The binder covers a patch of the bacterial transcriptional coactivator p15 (PC4) C-terminal domain-containing protein that runs from a hydrophobic helix face, across two strand tryptophans, to a largely polar loop and a nearby phenylalanine. All structures and outcomes here are computed, so every effect on binding is a prediction rather than a measurement.

Target sequence: MSYIKPKMVTSPKSSLSKIVKVHRDEGAGEWSLAELEWDNYIRLGVRWNGDSNNPIGNPQSRGISTWFILPDEIAEAVKEKLKL

Starting binder, 67 residues: DYDDFFRQLERLAEELSPELREPWRALVRAARRFPADALARGDDFSLPAFLRIMRALLRILREPRSD

The predicted pose of the binder on its target:
């Protein structure tokens, strides 16, 4: 099984200073949800983990794995539904 | 059809609570612009990967049925 573990998705350094907690890692071909220190705020990020065919996953920036940052209202609702 | 895909995602806002509908639509519109911005920056965007993410979010956020 080949995919990038969410805790290894540490780019870009200009925005992402810390992965605070990985809330979900659904495995290869699935998605991940993590709490990140992003642009000096705690934000919720999501990504597709990747698989054998595309192990870097999505999103990417210049071929390097990164996160899709959720708008605050969506992030708060996700936290409520998942009791985080 | 790219445009139709994003229109269908926007319509799924109707399955969310009223206060989340416009935030969801804004998210879909922002993501719709992502491929053009991504191409300009050399980023990679995958429609199937994005769909997985959005379906996962919808599953979490959807109003419970009357149960």
């Amino acid at each position: 099984m080949s995919y990038i573990k969410p805790k290894m998705v540490t780019s870009p350094k200009s925005s992402l200073s810390k992965i605070v907690k990985v809330h979900r890692d659904e495995g290869a071909g699935e998605w991940s949800l993590a709490e990140l220190e992003w642009d000096n705020y705690i934000r919720l990020g999501v990504r597709w983990n990747g698989d054998s065919n595309n192990p870097i996953g999505n999103p990417q920036s210049r071929g390097i794995s990164t996160w899709f940052i959720l708008p605050d209202e969506i992030a708060e609702a996700v936290k409520e539904k998942l009791k985080l | 059809d790219y445009d139709d895909f994003f229109r269908q995602l926007e319509r799924l806002a109707e399955e969310l609570s009223p206060e989340l509908r416009e935030p969801w639509r804004a998210l879909v519109r922002a993501a719709r612009r992502f491929p053009a911005d991504a191409l300009a920056r050399g980023d990679d965007f995958s429609l199937p990967a994005f769909l997985r993410i959005m379906r996962a979010l919808l599953r979490i956020l959807r109003e419970p049925r009357s149960d």

The binder's third helix lays Ala49, Ile53, Ala56, Leu57, Ile60 and Leu61 along the target's strands and helix, while its Arg52 forms a salt bridge with target Glu30. In the second helix, Pro23 and Leu27 reach target Ile74 and Phe68, respectively, and loop residue Asp44 hydrogen-bonds to target Asn58 and Gln60. This design is the first baseline, and each candidate is made from, and compared with, the baseline of the moment. All changes are to the binder.

The first candidate changes glutamate 14 to aspartate and methionine 54 to phenylalanine, and predicted binding is greatly improved. Neither original residue has a steady target contact. Asp14 still has none, but Phe54 meets target Phe68, as do the binder's Ala30 and Phe34. An aromatic cluster is the likely benefit, though the changes are not tested separately. Both enter the baseline.

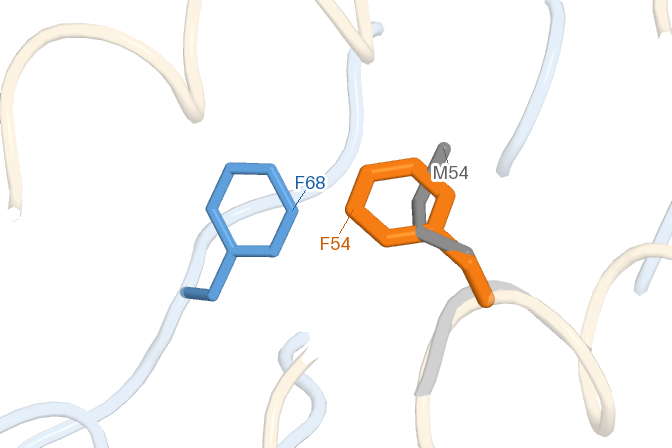
Methionine 54 to phenylalanine beside target Phe68, with the old side chain gray, the new one orange and target residues blue. These views use one predicted model apiece and draw its polar contacts as dashes; the text follows the consensus of the predictions, so the two can differ.

Changing phenylalanine 34 to histidine and alanine 56 to glycine is expected to hurt badly. Phe34 rests against target Pro59 and Phe68, whereas the more polar histidine only grazes Pro59. Glycine gives up the methyl group that meets target Trp31 and may also weaken the helix.

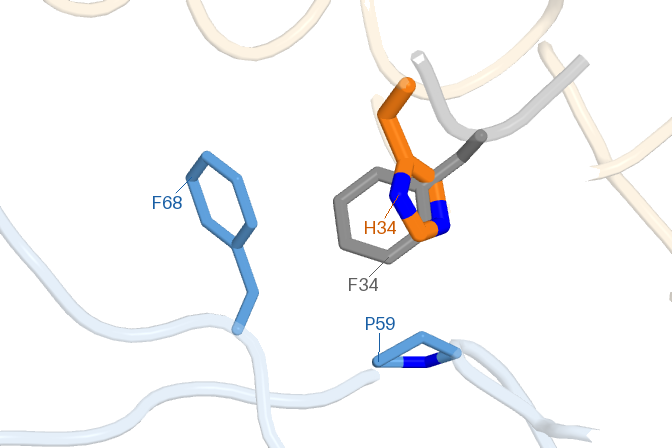
Phenylalanine 34 to histidine, with target Pro59 and Phe68.

With phenylalanine 34 to histidine and arginine 62 to leucine, the candidate comes out far behind in the prediction. Binder position 62 has no steady contact either way. His34 keeps target Pro59, but both it and Phe54 lose target Phe68, which points to disruption of the aromatic cluster.

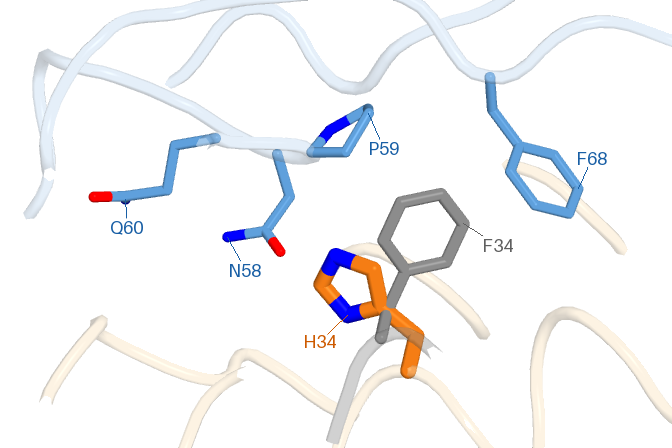
Phenylalanine 34 to histidine, with target Asn58, Pro59, Gln60 and Phe68.

Aspartate 44 to lysine, alanine 49 to lysine and proline 64 to tryptophan together make a candidate predicted to bind much worse. Lys49 gains a salt bridge to target Asp51, and Trp64 reaches the target helix. However, Lys44 lacks the aspartate's hydrogen bond to target Asn58, and binder Asp43 loses target Ser61 and Arg62. The new contacts apparently cannot make up for a loosened loop.

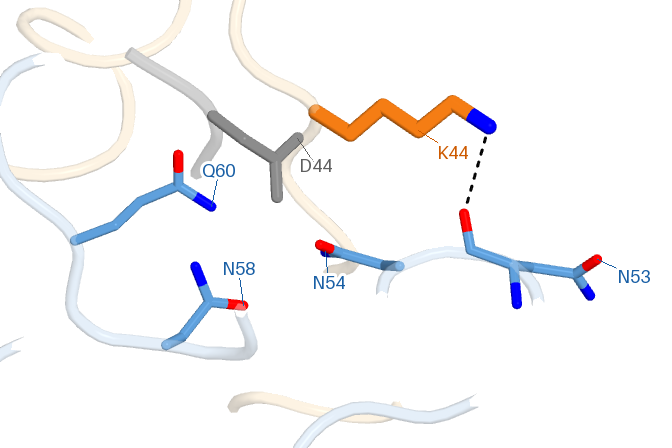
Aspartate 44 to lysine, with target Asn53, Asn54, Asn58 and Gln60.

Predicted binding is reduced by phenylalanine 45 to leucine, phenylalanine 50 to methionine and alanine 56 to isoleucine. Position 45 has little contact to lose, but Met50 gives up the ring's hold on target Asn58, Pro59 and Phe68. Ile56 touches target Trp48 as well as Trp31, and the binder shifts. Either the missing ring or the added bulk could be responsible.

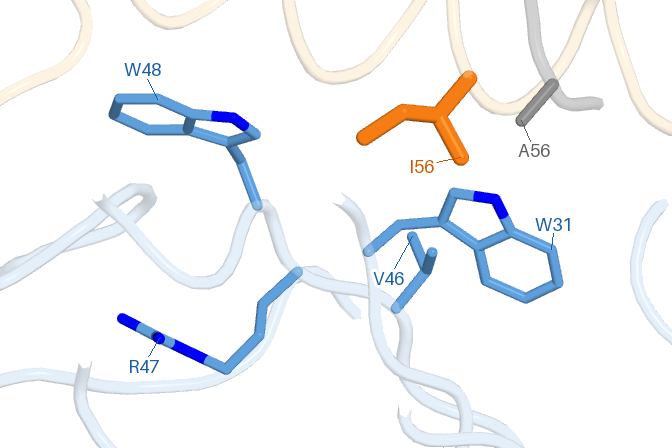
Alanine 56 to isoleucine, with target Trp31, Val46, Arg47 and Trp48.

The next candidate combines arginine 33 to alanine, phenylalanine 34 to aspartate and aspartate 67 to asparagine, and is predicted to bind far worse. Of these positions, only 34 has steady baseline contacts. A carboxylate is a poor partner for target Pro59 and Phe68, and both contacts vanish as the binder moves.

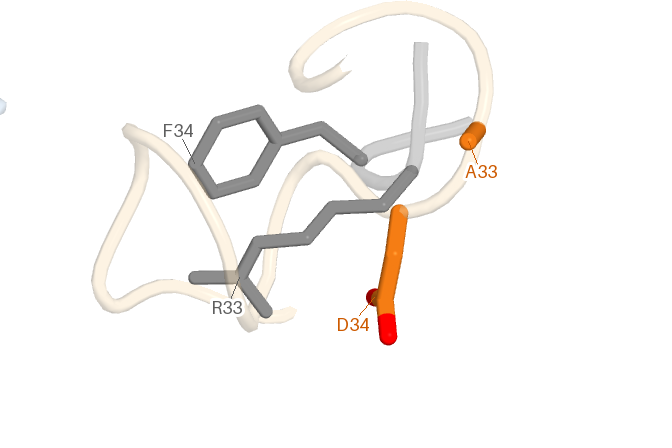
Phenylalanine 34 to aspartate and arginine 33 to alanine, with the old binder laid onto the new pose and no target residue close enough to draw.

Alanine 30 to arginine, serine 46 to tyrosine and isoleucine 53 to valine come out behind in the prediction. Arg30 adds a hydrogen bond to the backbone of target Ile69, Tyr46 reaches target Trp48 and Asn54, and Val53 keeps the isoleucine's partners. Losses elsewhere may outweigh these gains: binder Phe54 leaves target Phe68, and Asp44 loses its bond to target Asn58.

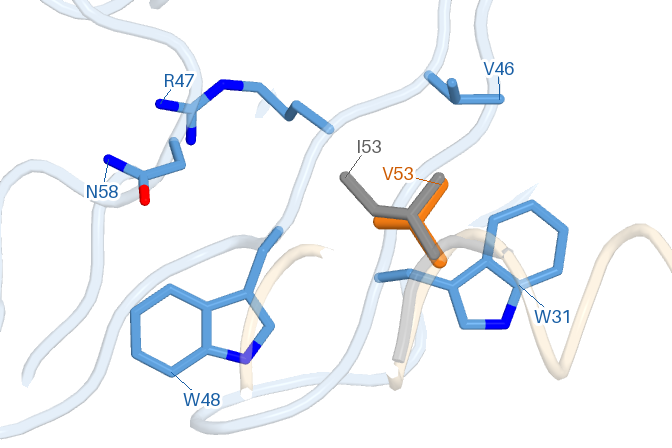
Isoleucine 53 to valine, with target Trp31, Val46, Arg47, Trp48 and Asn58.

Changing arginine 41 to aspartate and alanine 49 to phenylalanine sharply reduces predicted binding. Asp41 removes a like-charge pairing with target Arg62 but makes no steady contact. Phe49 trades target Trp48 for Arg47, Pro59 and Phe68, while binder Asp43 loses its hold on the target loop. The ring may be too large for the alanine's place.

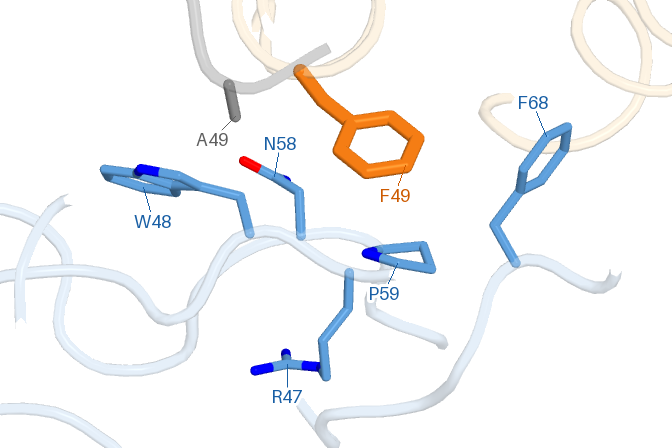
Alanine 49 to phenylalanine, with target Arg47, Trp48, Asn58, Pro59 and Phe68.

Alanine 31 to methionine, alanine 49 to glutamine and isoleucine 53 to tyrosine are expected to hurt severely. The binder can no longer be placed reliably, so its new contacts are unknown. All three changes enlarge residues already against the target, at Phe68, Trp48 and neighboring positions, making crowding plausible.

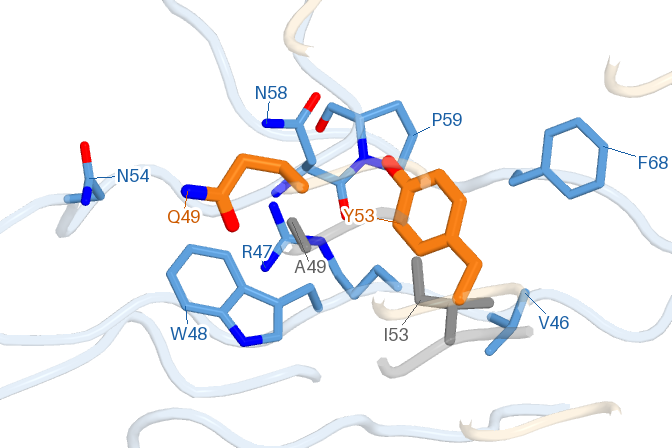
Isoleucine 53 to tyrosine and alanine 49 to glutamine, with target residues including Val46, Arg47, Trp48 and Asn58.

A candidate with phenylalanine 34 to aspartate, phenylalanine 54 to methionine and isoleucine 60 to alanine falls far behind in the prediction. Its position on the target is uncertain. It removes two rings from around target Phe68 and shortens the side chain meeting target Trp31, Val78, Lys81 and Leu82, probably weakening both hydrophobic patches.

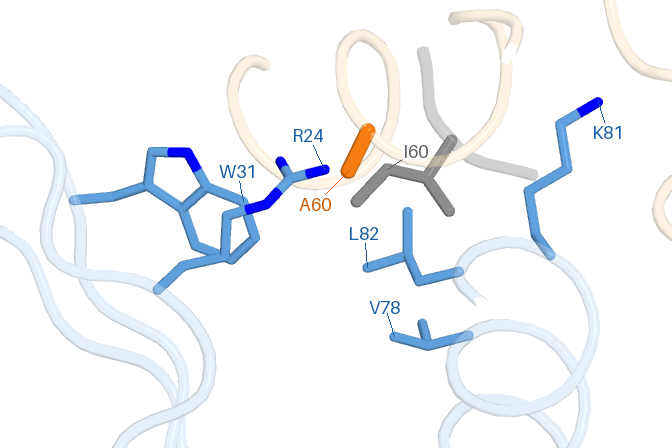
Isoleucine 60 to alanine, with target Arg24, Trp31, Val78, Lys81 and Leu82.

Predicted binding is much reduced with tryptophan 24 to phenylalanine, phenylalanine 34 to histidine and phenylalanine 45 to proline. Position 24 only brushes target Ile74 with either ring, while His34 and Pro45 have no steady contact. Binder Ser46 also loses its backbone hydrogen bond to target Asn58, perhaps because proline constrains the loop.

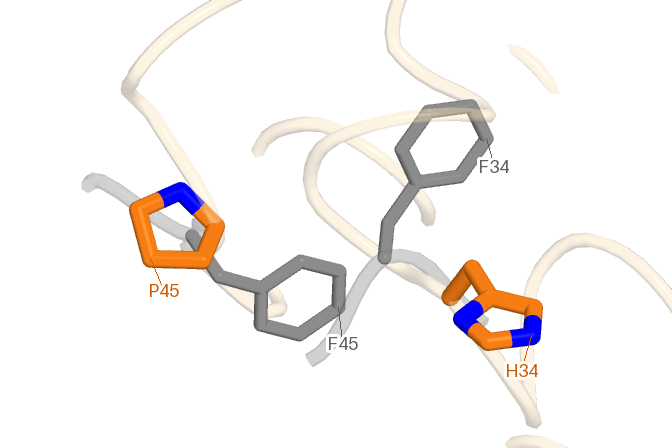
Phenylalanine 34 to histidine and phenylalanine 45 to proline, with the old binder laid onto the new pose and no target residue within drawing range.

Proline 23 to phenylalanine, arginine 52 to phenylalanine and leucine 57 to methionine give a candidate predicted to bind far worse, with no dependable binding mode. Phenylalanine cannot reproduce the arginine's salt bridge to target Glu30 or its hydrogen bond to the Gly29 backbone. The other changes may disturb the fit against target Glu73, Ile74 and Leu70.

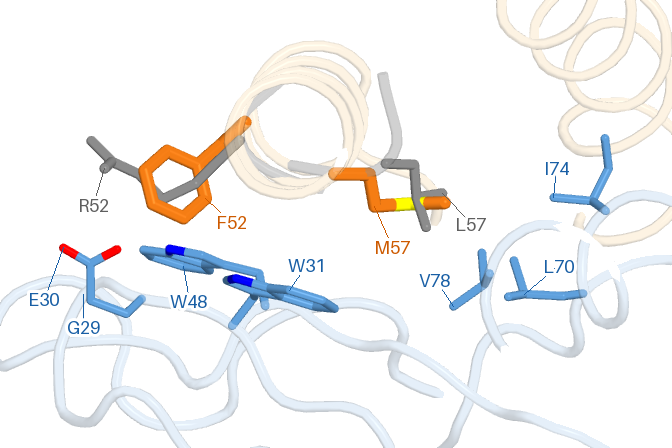
Arginine 52 to phenylalanine and leucine 57 to methionine, with target residues including Gly29, Glu30, Trp48 and Leu70.

Changing arginine 41 to leucine, alanine 49 to valine and alanine 56 to threonine is expected to hurt considerably. Leu41 only skims target Arg62, Val49 keeps target Asn58 but loses Trp48, and Thr56 stays on target Trp31. Beta-branched residues suit helices less well than alanine, which may help explain why binder Asp43 and Asp44 also lose contacts.

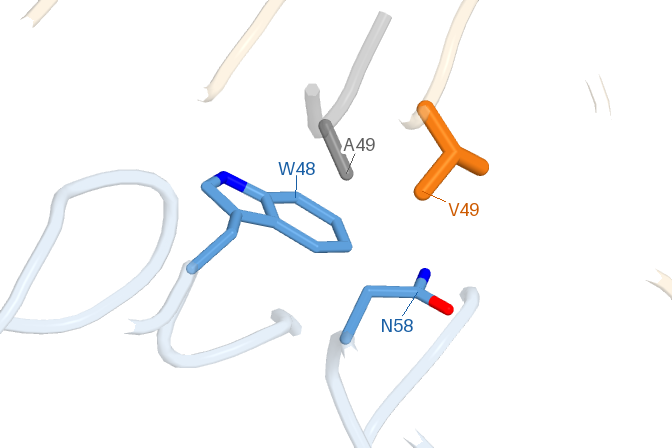
Alanine 49 to valine, with target Trp48 and Asn58.

With phenylalanine 50 to tryptophan, glutamate 63 to leucine and arginine 65 to serine, predicted binding is improved. Trp50 preserves the contacts with target Asn58, Pro59 and Phe68, and its indole adds a hydrogen bond to Asn58. Positions 63 and 65, previously without steady contacts, both hydrogen-bond to target Lys81, Leu63 through its backbone. Binder Asp44 gains bonds to target Asn54 and Gln60, although Phe54 slips off target Phe68. The credit cannot be divided, and all three changes join the baseline.

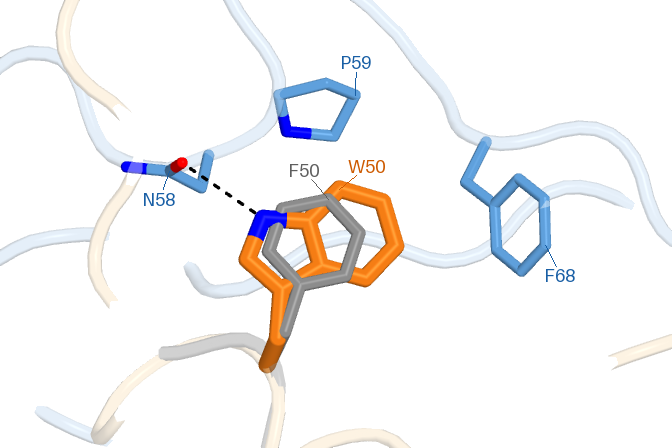
Phenylalanine 50 to tryptophan, with target Asn58, Pro59 and Phe68.

Alanine 31 to glycine, aspartate 37 to glutamate and leucine 47 to glutamate come out ahead in the prediction. Gly31 has less contact with target Phe68 than the alanine does, and positions 37 and 47 have no steady contact before or after. Binder Phe54 regains target Phe68 and Leu57 reaches target Val46, while Ile60 loses target Lys81. The binder may settle better, but direct contacts leave the gain unexplained. All three are carried forward.

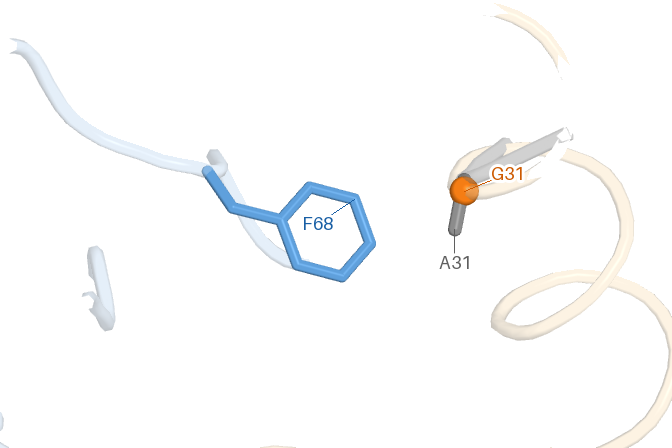
Alanine 31 to glycine, with target Phe68.

On this baseline, phenylalanine 34 to histidine, alanine 56 to glycine and arginine 62 to leucine are predicted to bind much worse. His34 loses target Pro59 and Phe68, Gly56 scarcely reaches target Trp31, and binder position 62 remains without steady contact. The earlier gains apparently do not compensate for the lost packing.

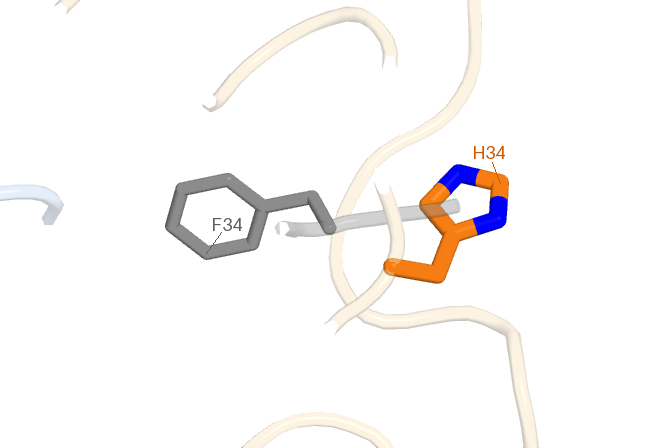
Phenylalanine 34 to histidine, with the old binder laid onto the new pose and no target residue near enough to show.

Leucine 61 to aspartate with serine 66 to tyrosine strongly reduces predicted binding and leaves the binder's placement unresolved. Ser66 has only a marginal contact with target Lys83, whereas Leu61 sits against target Ala77 and Val78. A charge on that nonpolar surface is the likelier cause.

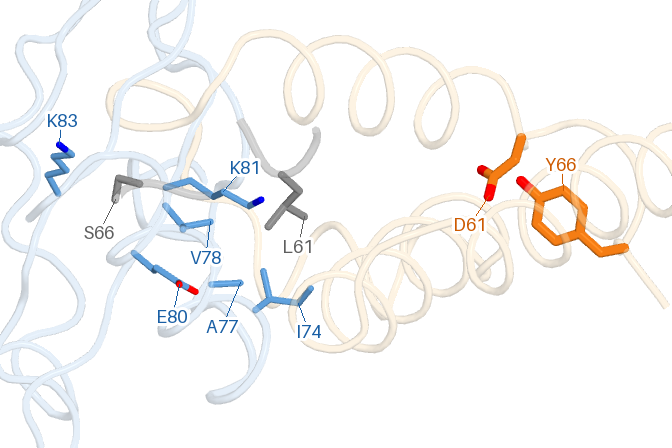
Leucine 61 to aspartate and serine 66 to tyrosine, with the variant laid onto the earlier design's pose near target residues including Ala77, Val78 and Lys83.

Alanine 30 to glutamate, arginine 41 to glutamine and alanine 49 to arginine put the candidate far behind in the prediction. Glu30 still touches target Phe68, but brings a charge to the ring. Gln41 lacks the hydrogen bond Arg41 now makes to target Ser61, and Arg49 keeps target Trp48 but loses Asn58. Binder Asp43 loses contacts too, again suggesting a loosened loop.

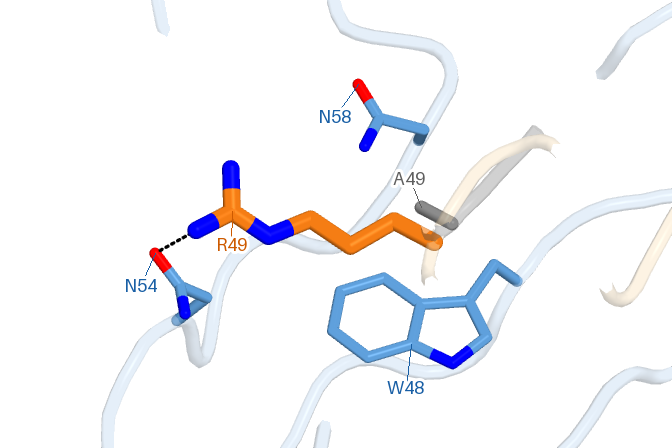
Alanine 49 to arginine, with target Trp48, Asn54 and Asn58.

Alanine 49 to valine, arginine 52 to tyrosine and alanine 56 to valine are expected to hurt greatly. Both valines keep the alanines' partners. Tyr52 hydrogen-bonds to target Glu30, but the salt bridge and the bond to target Gly29 disappear, and binder Phe34 loses target Phe68. Lost charge pairing and added bulk may both contribute.

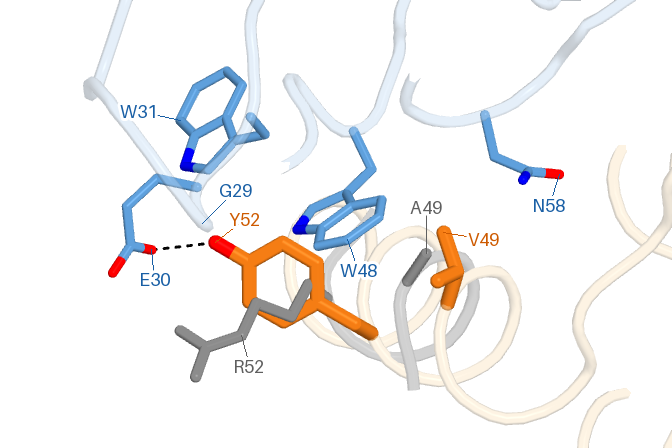
Arginine 52 to tyrosine and alanine 49 to valine, with target Gly29, Glu30, Trp31, Trp48 and Asn58.

The best design overall is the baseline carrying Asp14, Gly31, Glu37, Glu47, Trp50, Phe54, Leu63 and Ser65. It is predicted to bind far better than the start, with a confidently modeled interface.

Its sequence: DYDDFFRQLERLADELSPELREPWRALVRAGRRFPAEALARGDDFSEPAWLRIFRALLRILRLPSSD

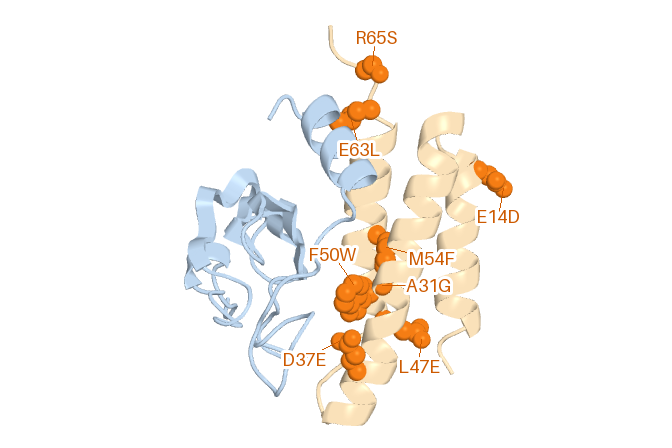
The whole final complex, with the target pale blue, the binder pale orange and side chains that differ from the start as orange spheres.

Because every candidate carries several changes, the lessons for single positions are inferences. The predictions favor an aromatic group around target Pro59 and Phe68, built from binder Phe34, Trp50 and Phe54, with small residues at 30 and 31. They favor aliphatic side chains at binder positions 53, 57, 60 and 61 along the target's strands and helix, with Pro23 and Leu27 covering target Ile74. Alanine suits binder positions 49 and 56, against target Trp48 and Trp31: every candidate replacing either is predicted to bind worse.

Around this core, the predictions favor binder Arg52 paired with target Glu30, and Arg41, Asp43, Asp44 and Ser46 hydrogen-bonded to the target loop from Asn54 to Gly63. Arg41 is worth keeping despite its nearness to target Arg62, and binder Leu63 offers a further hold on target Lys81. They argue against histidine or aspartate at binder position 34, charge at 61, bulk at 49 or 56, and new contacts gained at the expense of the aromatic group or the loop's hydrogen bonds.